Designing an antibody against bacterial arsenate reductase

This site posed a problem of mixed charge. Its helices and loops carried lysines, arginines and glutamates close to one another, with prolines and leucines among them, so a side chain that complemented one neighbour could repel the next. The binder was an antibody Fv.

Target sequence: MTDLTLYHNPRCSKSRGALELLEARGLTPTVVRYLETPPDAAQLERLLGKLGITARQLLRTGEDEYTSLNLADESLSQAQLIAAIAAHPKLMERPILETADKAVIGRPPEKILEILP

Starting design: VH: DVQLQESGPSLVKPSQTLSLTCSVTGDSVTIDDWSWIRKFPGNRLEYMGYVDYDGNTLYNPSLKSRISITRDTSKNQYYLDLNSVTTEDTATYYCANDVLDYWGQGTLVTVSA VL: DIVLTQSPATLSVTPGNSVSLSCRASQSIGLYFHWYQQKSHESPRLLIKAADLRQSGIPSRFSGSGSGTDFTLSINSVETEDFGMYFCQQSKQLPYTFGGGTKLEIK

Backbone model:
Amino acid sequence: MTDLTLYHNPRCSKSRGALELLEARGLTPTVVRYLETPPDAAQLERLLGKLGITARQLLRTGEDEYTSLNLADESLSQAQLIAAIAAHPKLMERPILETADKAVIGRPPEKILEILP
Amino acid sequence: DVQLQESGPSLVKPSQTLSLTCSVTGDSVTIDDWSWIRKFPGNRLEYMGYVDYDGNTLYNPSLKSRISITRDTSKNQYYLDLNSVTTEDTATYYCANDVLDYWGQGTLVTVSA
Amino acid sequence: DIVLTQSPATLSVTPGNSVSLSCRASQSIGLYFHWYQQKSHESPRLLIKAADLRQSGIPSRFSGSGSGTDFTLSINSVETEDFGMYFCQQSKQLPYTFGGGTKLEIK
């Protein structure tokens, strides 16, 4: 139950805010710097399941890769979008707090407090 | 660290469009979501809306028919357009990031004939 | 919209004394609640986020408490640089809203 994973980009204010909130509560999450250590397709599938969203809802559409890979194409399958995120982790929304059975996107950062025990 | 700087006219006539620019330095405009806030005479703050990293917007319903927030990633800027202004739109306008911990210095815009 | 009501509107205090500022939300906002300071001719400055998390560089004499609908900013041993406006802000629901402010002034 104390197994917390934070998908983190230290350049993002919401991501830093989420980490600060956890640390202020004496919690030490496993920090995944997903731009350096991208989750693979299987990890993304589990994460999406916990989030309760589709891969398309996880996409950051303002990134250059969204345009260059033509990800707006609605015929792309869930598996194709997951593969794109795994290959181009800048496409992944952040921050994400993951517990054993839940996950949430911390936008605003305080939303992560709702899934803490 | 990110820095924000507002620019634009200090005087706008009623019925015109108020147009402001926020220049973002220190990181890409796509790293965060970006807001406009204004402070009226008498110290009342109003959150006007934001543009997110995807270019999607959310506007305060009180302004919805008049406001447009846009961005230009190639210039690393985002913008406020407020149509059909009246003297009640006289305020100091601030750009800020979404979590409101980085703010521009603010620019006073007076709406007067 | 969620209404934040700050009280008092003005607080006159002698430096060295302590004060508390109140903010009440029109509905529960949990910990989606923040305090800002704005001194004359300056931009707002985030003091406390999530009701009680003091930001880096903010003196320890500032503290926040509360959850849900009732929130308090406490300033122990007010210093002359503390005078100015204080605003609360909620981030539970868009559009974000601010309280009407409390002016902290020298007695």
């Amino acid at each position: 139950m104390t197994d917390l994973t934070l998908y983190h980009n230290p350049r993002c204010s919401k991501s830093r805010g989420a980490l600060e909130l956890l640390e202020a509560r004496g919690l030490t999450p496993t920090v995944v710097r997903y731009l350096e250590t991208p989750p693979d397709a299987a990890q993304l599938e589990r994460l999406l399941g916990k989030l309760g969203i589709t891969a398309r809802q996880l996409l950051r559409t303002g990134e250059d890769e969204y345009t260059s890979l033509n990800l707006a194409d609605e015929s792309l399958s869930q598996a194709q979008l997951i593969a794109a995120i795994a290959a181009h982790p800048k496409l992944m929304e952040r921050p994400i707090l993951e517990t054993a059975d839940k996950a949430v996107i911390g936008r605003p950062p305080e939303k992560i407090l709702e899934i803490l025990p | 660290d990110v820095q924000l700087q507002e620019s634009g006219p200090s005087l706008v006539k009623p019925s015109q469009t108020l147009s402001l620019t926020c220049s973002v330095t220190g990181d890409s405009v796509t790293i965060d979501d970006w807001s406009w806030i204004r402070k009226f005479p008498g110290n009342r703050l109003e959150y006007m809306g934001y543009v997110d990293y995807d270019g999607n917007t959310l506007y305060n319903p009180s302004l919805k028919s008049r406001i447009s927030i846009t961005r230009d990633t190639s210039k690393n800027q985002y913008y406020l357009d407020l149509n059909s202004v009246t003297t009640e739109d006289t305020a100091t306008y601030y750009c800020a990031n979404d979590v409101l911990d980085y703010w521009g210095q603010g620019t006073l815009v007076t709406v007067s004939a | 919209d969620i209404v934040l009501t700050q009280s008092p509107a003005t607080l006159s205090v002698t430096p060295g004394n302590s004060v508390s500022l109140s903010c009440r939300a029109s509905q529960s906002i949990g910990l989606y609640f923040h305090w800002y300071q704005q001194k004359s001719h300056e931009s707002p400055r985030l003091l406390i986020k999530a009701a009680d998390l003091r930001q880096s560089g903010i003196p320890s004499r500032f503290s926040g408490s509360g959850s849900g609908t009732d929130f308090t900013l406490s300033i122990n041993s007010v210093e002359t640089e503390d005078f100015g406006m204080y605003f609360c802000q909620q981030s539970k629901q868009l559009p974000y809203t601010f309280g009407g402010g409390t002016k902290l002034e020298i007695k």

All structures and outcomes here came from computation, and no affinity was measured. Numbering is sequential along each chain. Binder residues are marked VH or VL, and unmarked residues belong to the target. Each round tested one edit against the baseline, the best design up to that point.

Round 1 put tyrosine in place of VH Ile31, in CDR-H1, and was predicted to be tolerated. Both residues lay against Arg11 and hydrogen-bonded to Arg94 through their own backbone, which suggested that the ring added little. The baseline stayed as it was.

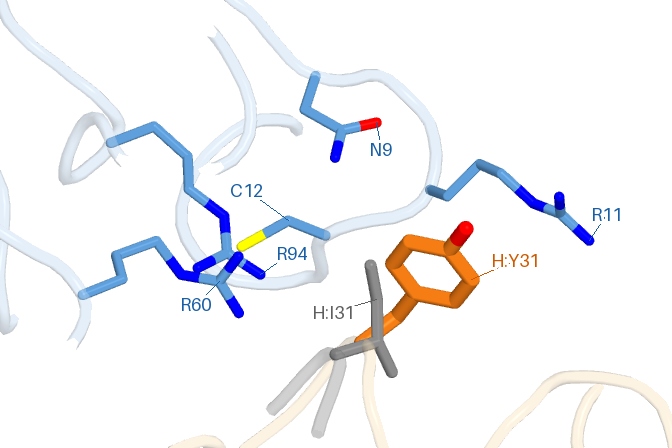
Tyrosine in place of VH Ile31 near Arg11 and Arg94, with the old side chain gray, the new one orange and target residues blue. Each close-up shows one of several predicted models, with close polar atoms joined by dashes; only those that persist from model to model count as bonds in the text.

In round 2, aspartate in place of VH Val99, in CDR-H3, was expected to leave affinity about the same. Valine had rested against Lys14 and Pro109, whereas aspartate formed a salt bridge with Lys14 and a hydrogen bond with Ser13. VH Asp32 lost its own bridge to Lys14, so gains and losses may have cancelled. Valine was retained.

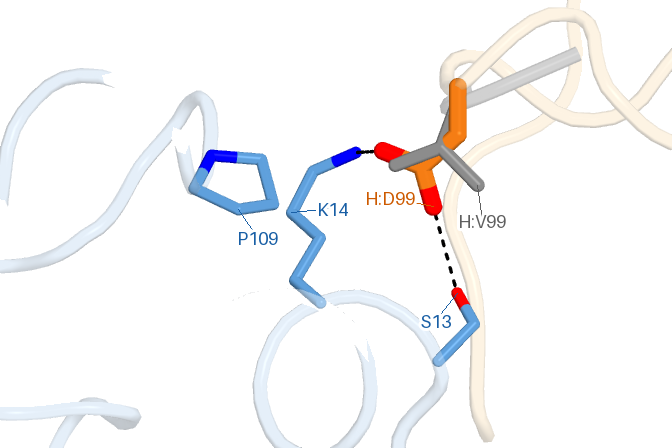
Aspartate in place of VH Val99, with Ser13, Lys14 and Pro109.

Round 3 tried serine in place of VH Asp54, in CDR-H2, and the modelled interface held steady. Aspartate had packed against Arg60 and Thr61 and hydrogen-bonded to Thr61 and Gly62. Serine kept only the bond to the Gly62 backbone, apparently enough for a small polar residue here. The edit was not adopted.

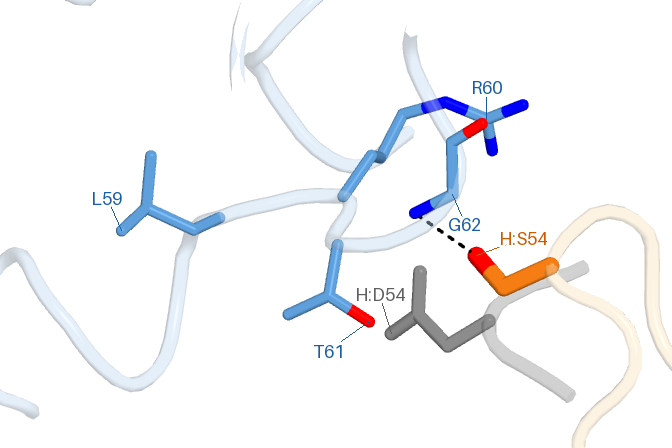
Serine in place of VH Asp54, beside Arg60, Thr61 and Gly62.

Arginine in place of VH Tyr102, in CDR-H3, came in round 4 and was expected to enhance affinity. Tyrosine had only grazed Arg16, and arginine made no lasting contact with the target, so the contacts did not explain the gain. This design became the baseline.

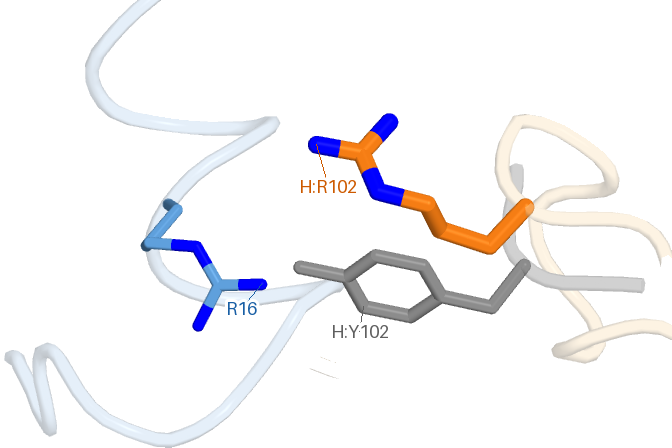
Arginine in place of VH Tyr102, shown with Arg16.

With glutamine in place of VH Asp33, in CDR-H1, the round 5 design was expected to be a weaker binder. Aspartate had formed salt bridges with Lys14 and Arg107, while glutamine scarcely reached Lys14. A neutral amide evidently could not replace a carboxylate between these positive groups, and aspartate stayed.

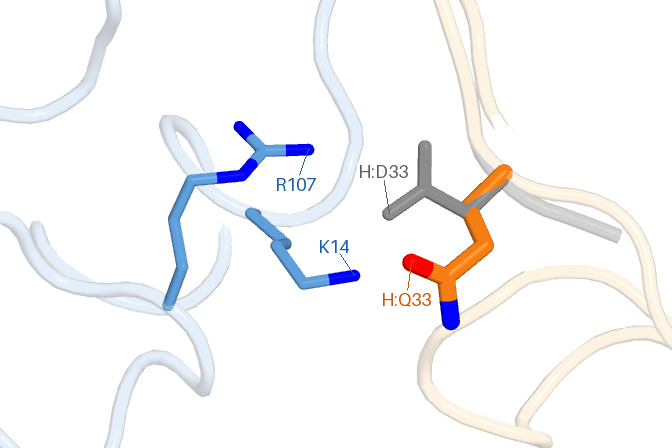
Glutamine in place of VH Asp33, with Lys14 and Arg107.

Round 6 placed histidine in place of neighbouring VH Asp32 and was predicted to be damaging. The hydrogen bond to Ser13 gave way to packing on Cys12 and Ser13 and a bond to the Arg11 backbone. VH Asp27 also lost its salt bridge with Arg11, a cost that the new contacts perhaps failed to repay. The edit was dropped.

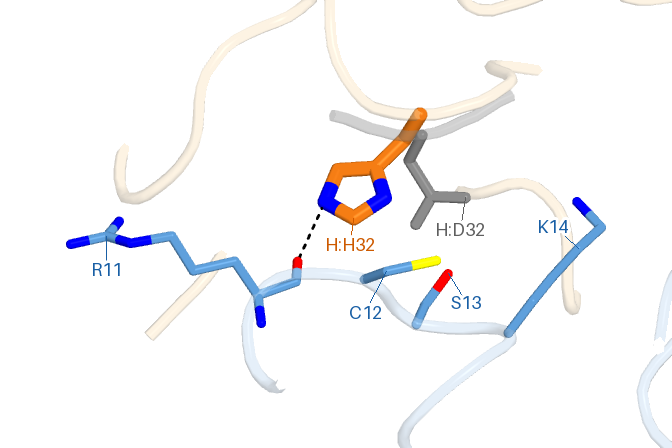
Histidine in place of VH Asp32, near Arg11, Cys12 and Ser13.

In round 7, glycine in place of VL Ala50, in CDR-L2, made the modelled interface deteriorate. Alanine had lightly touched Leu21, Glu110 and Leu113, but glycine only brushed Glu110, and the salt bridge from VL Lys92 to Glu114 disappeared. The methyl group may have filled a small space or steadied the loop. Alanine remained.

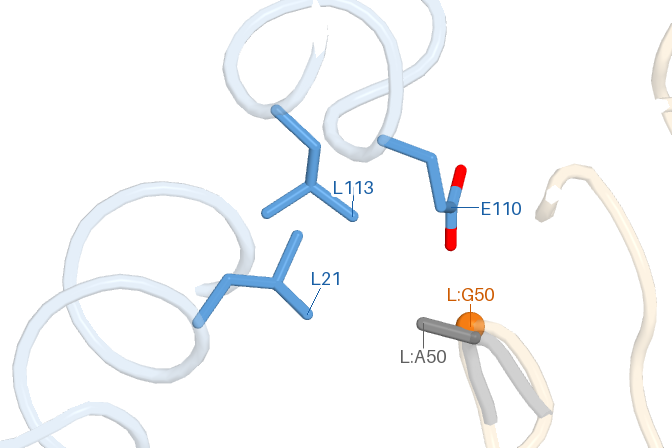
Glycine in place of VL Ala50, with Leu21, Glu110 and Leu113.

Round 8 tested asparagine in place of VL Lys92, in CDR-L3, which was expected to reduce affinity. Lysine had paired with Glu114, whereas the shorter, uncharged asparagine found no steady partner. The lost salt bridge was the likely cause, and lysine was kept.

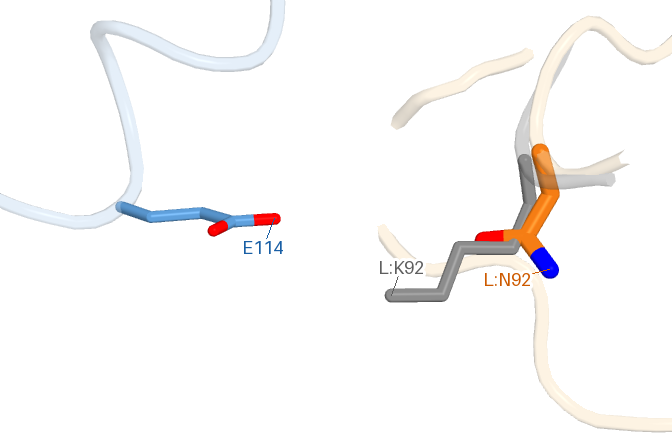
Asparagine in place of VL Lys92, opposite Glu114.

Glutamate in place of VL His34, in CDR-L1, was the round 9 edit and was predicted to be severely damaging. Histidine had packed against Glu110. Glutamate brought a negative charge close to that carboxylate, probably repelling it, and the VL Lys92 bridge to Glu114 was lost too. The baseline was unchanged.

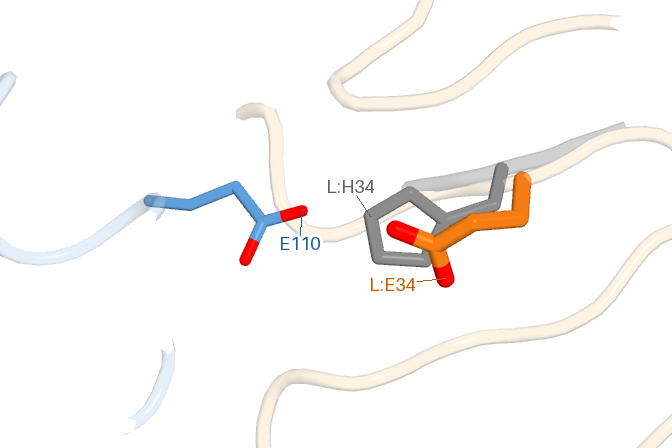
Glutamate in place of VL His34, next to Glu110.

In round 10, asparagine in place of VL Ser91, in CDR-L3, was predicted to be advantageous. Serine had hardly reached Pro108 and Glu110, while asparagine packed on the proline and hydrogen-bonded to the glutamate. Its longer, neutral side chain seemed to close a gap. VH Asp32 and VH Val99 also gained contacts with Ser13. The edit joined VH Arg102 in the baseline.

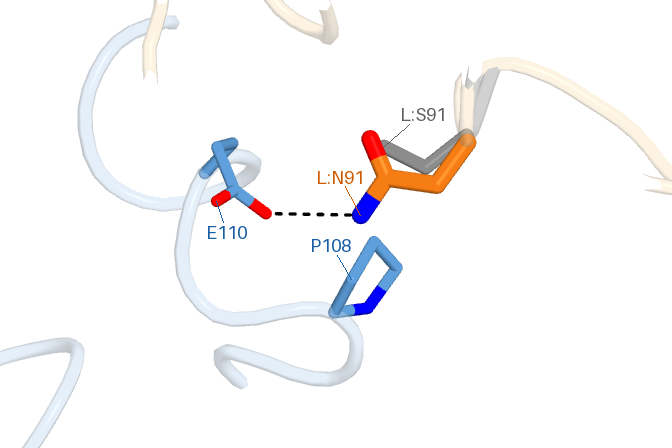
Asparagine in place of VL Ser91, with Pro108 and Glu110.

Round 11 introduced lysine in place of VL Tyr32, in CDR-L1, and the design was expected to be a much weaker binder. Tyrosine had spread across Pro108, Glu110, Lys111 and Glu114 and hydrogen-bonded to Glu114. Lysine packed only on Glu110, and VL Lys92 lost its salt bridge. Even among glutamates, positive charge appeared a poor substitute for the broad ring, so tyrosine stayed.

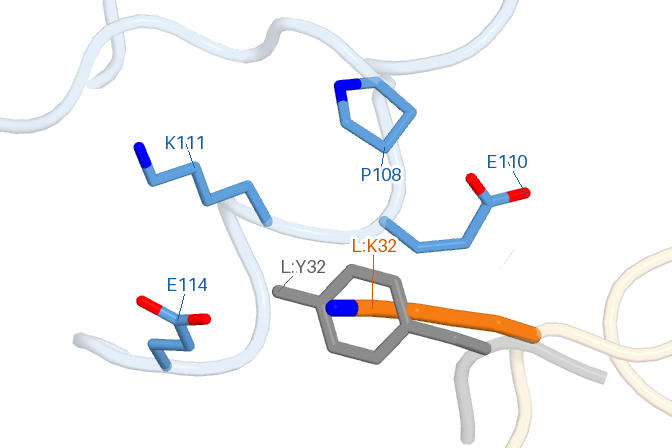
Lysine in place of VL Tyr32, with Pro108, Glu110, Lys111 and Glu114.

With tryptophan in place of VL Ala50 in round 12, the modelled interface deteriorated sharply. Where alanine had made only light contact, tryptophan packed on Gly17, Glu20 and Leu21 and hydrogen-bonded to Glu110. However, VL Leu31 came away from Leu113, and VL Tyr32 from Pro108 and Lys111, suggesting that the bulk displaced CDR-L1. Taken with glycine, this pointed to a space suited to alanine, which was retained.

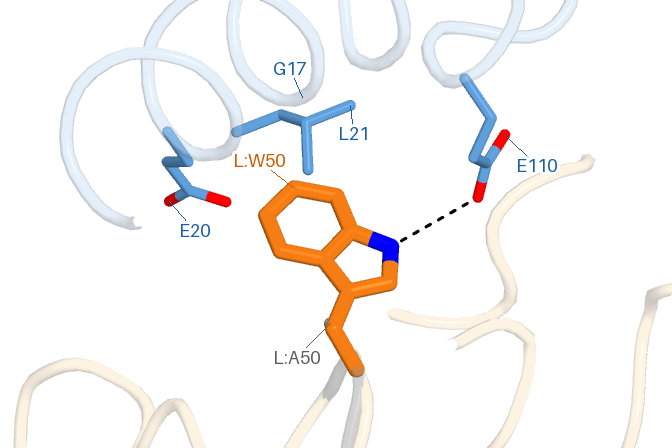
Tryptophan in place of VL Ala50 near Gly17, Glu20, Leu21 and Glu110, with the old binder overlaid on the new pose.

Round 13, tyrosine in place of VH Asp54, was expected to reduce affinity. The ring still lay against Arg60, Thr61 and Gly62 but made none of aspartate's hydrogen bonds. Since serine had been tolerated, bonding to this loop's backbone probably mattered more than charge. The edit was discarded.

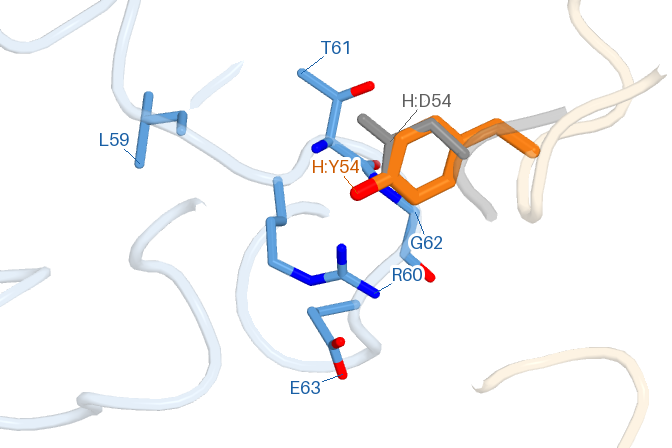
Tyrosine in place of VH Asp54, beside Arg60, Thr61 and Gly62.

In round 14, glycine in place of VL Leu53, in CDR-L2, was expected to give a weaker binder. Leucine had covered Glu20, Leu21 and Ala24, of which glycine barely met Ala24. A new salt bridge from VL Asp52 to Arg25 apparently did not offset the lost nonpolar packing, and leucine stayed.

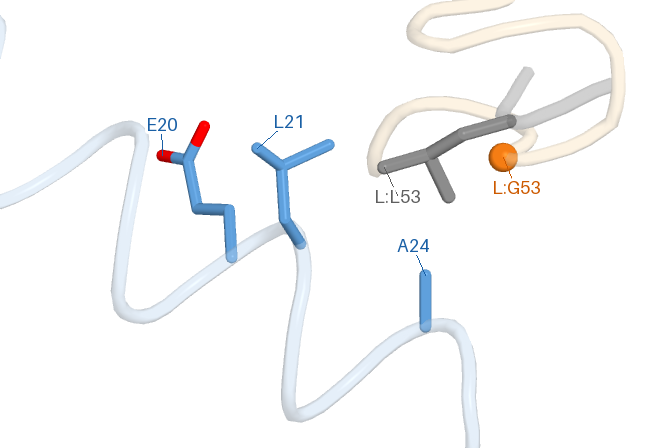
Glycine in place of VL Leu53, with Glu20, Leu21 and Ala24.

Round 15 put arginine in place of VH Tyr53, in CDR-H2, and the modelled interface improved. Arginine preserved the packing on Arg60, Glu93 and Arg107, exchanged the hydrogen bond to Glu93 for a salt bridge, and bonded to Arg60 through its backbone. VH Asp54 gained a salt bridge with Arg60, though it lost a hydrogen bond to Thr61 and came close to Glu93. The gains seemed to outweigh these costs and the new arginine's proximity to Arg60, Arg94 and Arg107. The edit was kept.

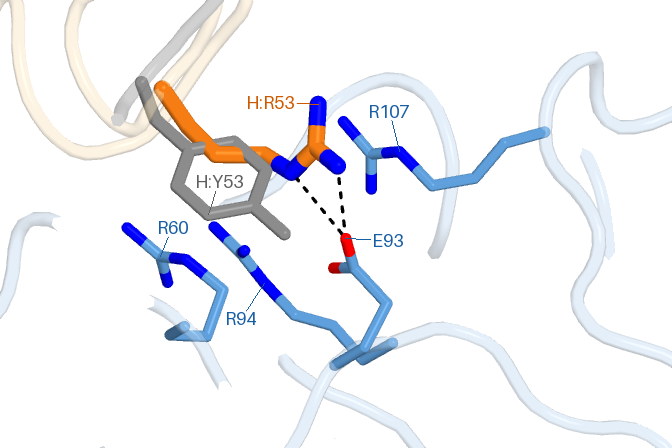
Arginine in place of VH Tyr53, among Arg60, Glu93, Arg94 and Arg107.

The best design overall therefore carried VH Arg53, VH Arg102 and VL Asn91. It was expected to be a much stronger binder than the starting design, and its interface was modelled with confidence.

Final design: VH: DVQLQESGPSLVKPSQTLSLTCSVTGDSVTIDDWSWIRKFPGNRLEYMGYVDRDGNTLYNPSLKSRISITRDTSKNQYYLDLNSVTTEDTATYYCANDVLDRWGQGTLVTVSA VL: DIVLTQSPATLSVTPGNSVSLSCRASQSIGLYFHWYQQKSHESPRLLIKAADLRQSGIPSRFSGSGSGTDFTLSINSVETEDFGMYFCQQNKQLPYTFGGGTKLEIK

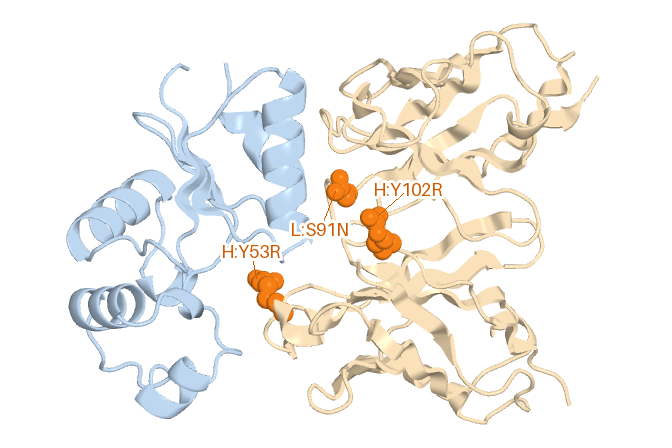
The whole final complex, with the target pale blue, the binder pale orange and the side chains that differ from the start as orange spheres.

The predictions favored charges matched to individual partners: VH Asp33 with Lys14 and Arg107, VH Arg53 with Glu93, and VL Lys92 with Glu114. Around Pro108 and Glu110 they favored the aromatic VL Tyr32 and VL His34 and the neutral hydrogen-bond donor VL Asn91. They also preferred nonpolar bulk at VL Leu53, a methyl group at VL Ala50, aspartate over histidine at VH position 32, and a small hydrogen-bonding residue at VH position 54. VH Arg102 helped for no evident reason, while VH positions 31 and 99 accepted the alternatives tried. The things to avoid were an acid beside Glu110, loss of the ring at VL position 32, neutral replacements for VH Asp33 or VL Lys92, glycine at VL positions 50 or 53, and large rings at VL position 50 or VH position 54.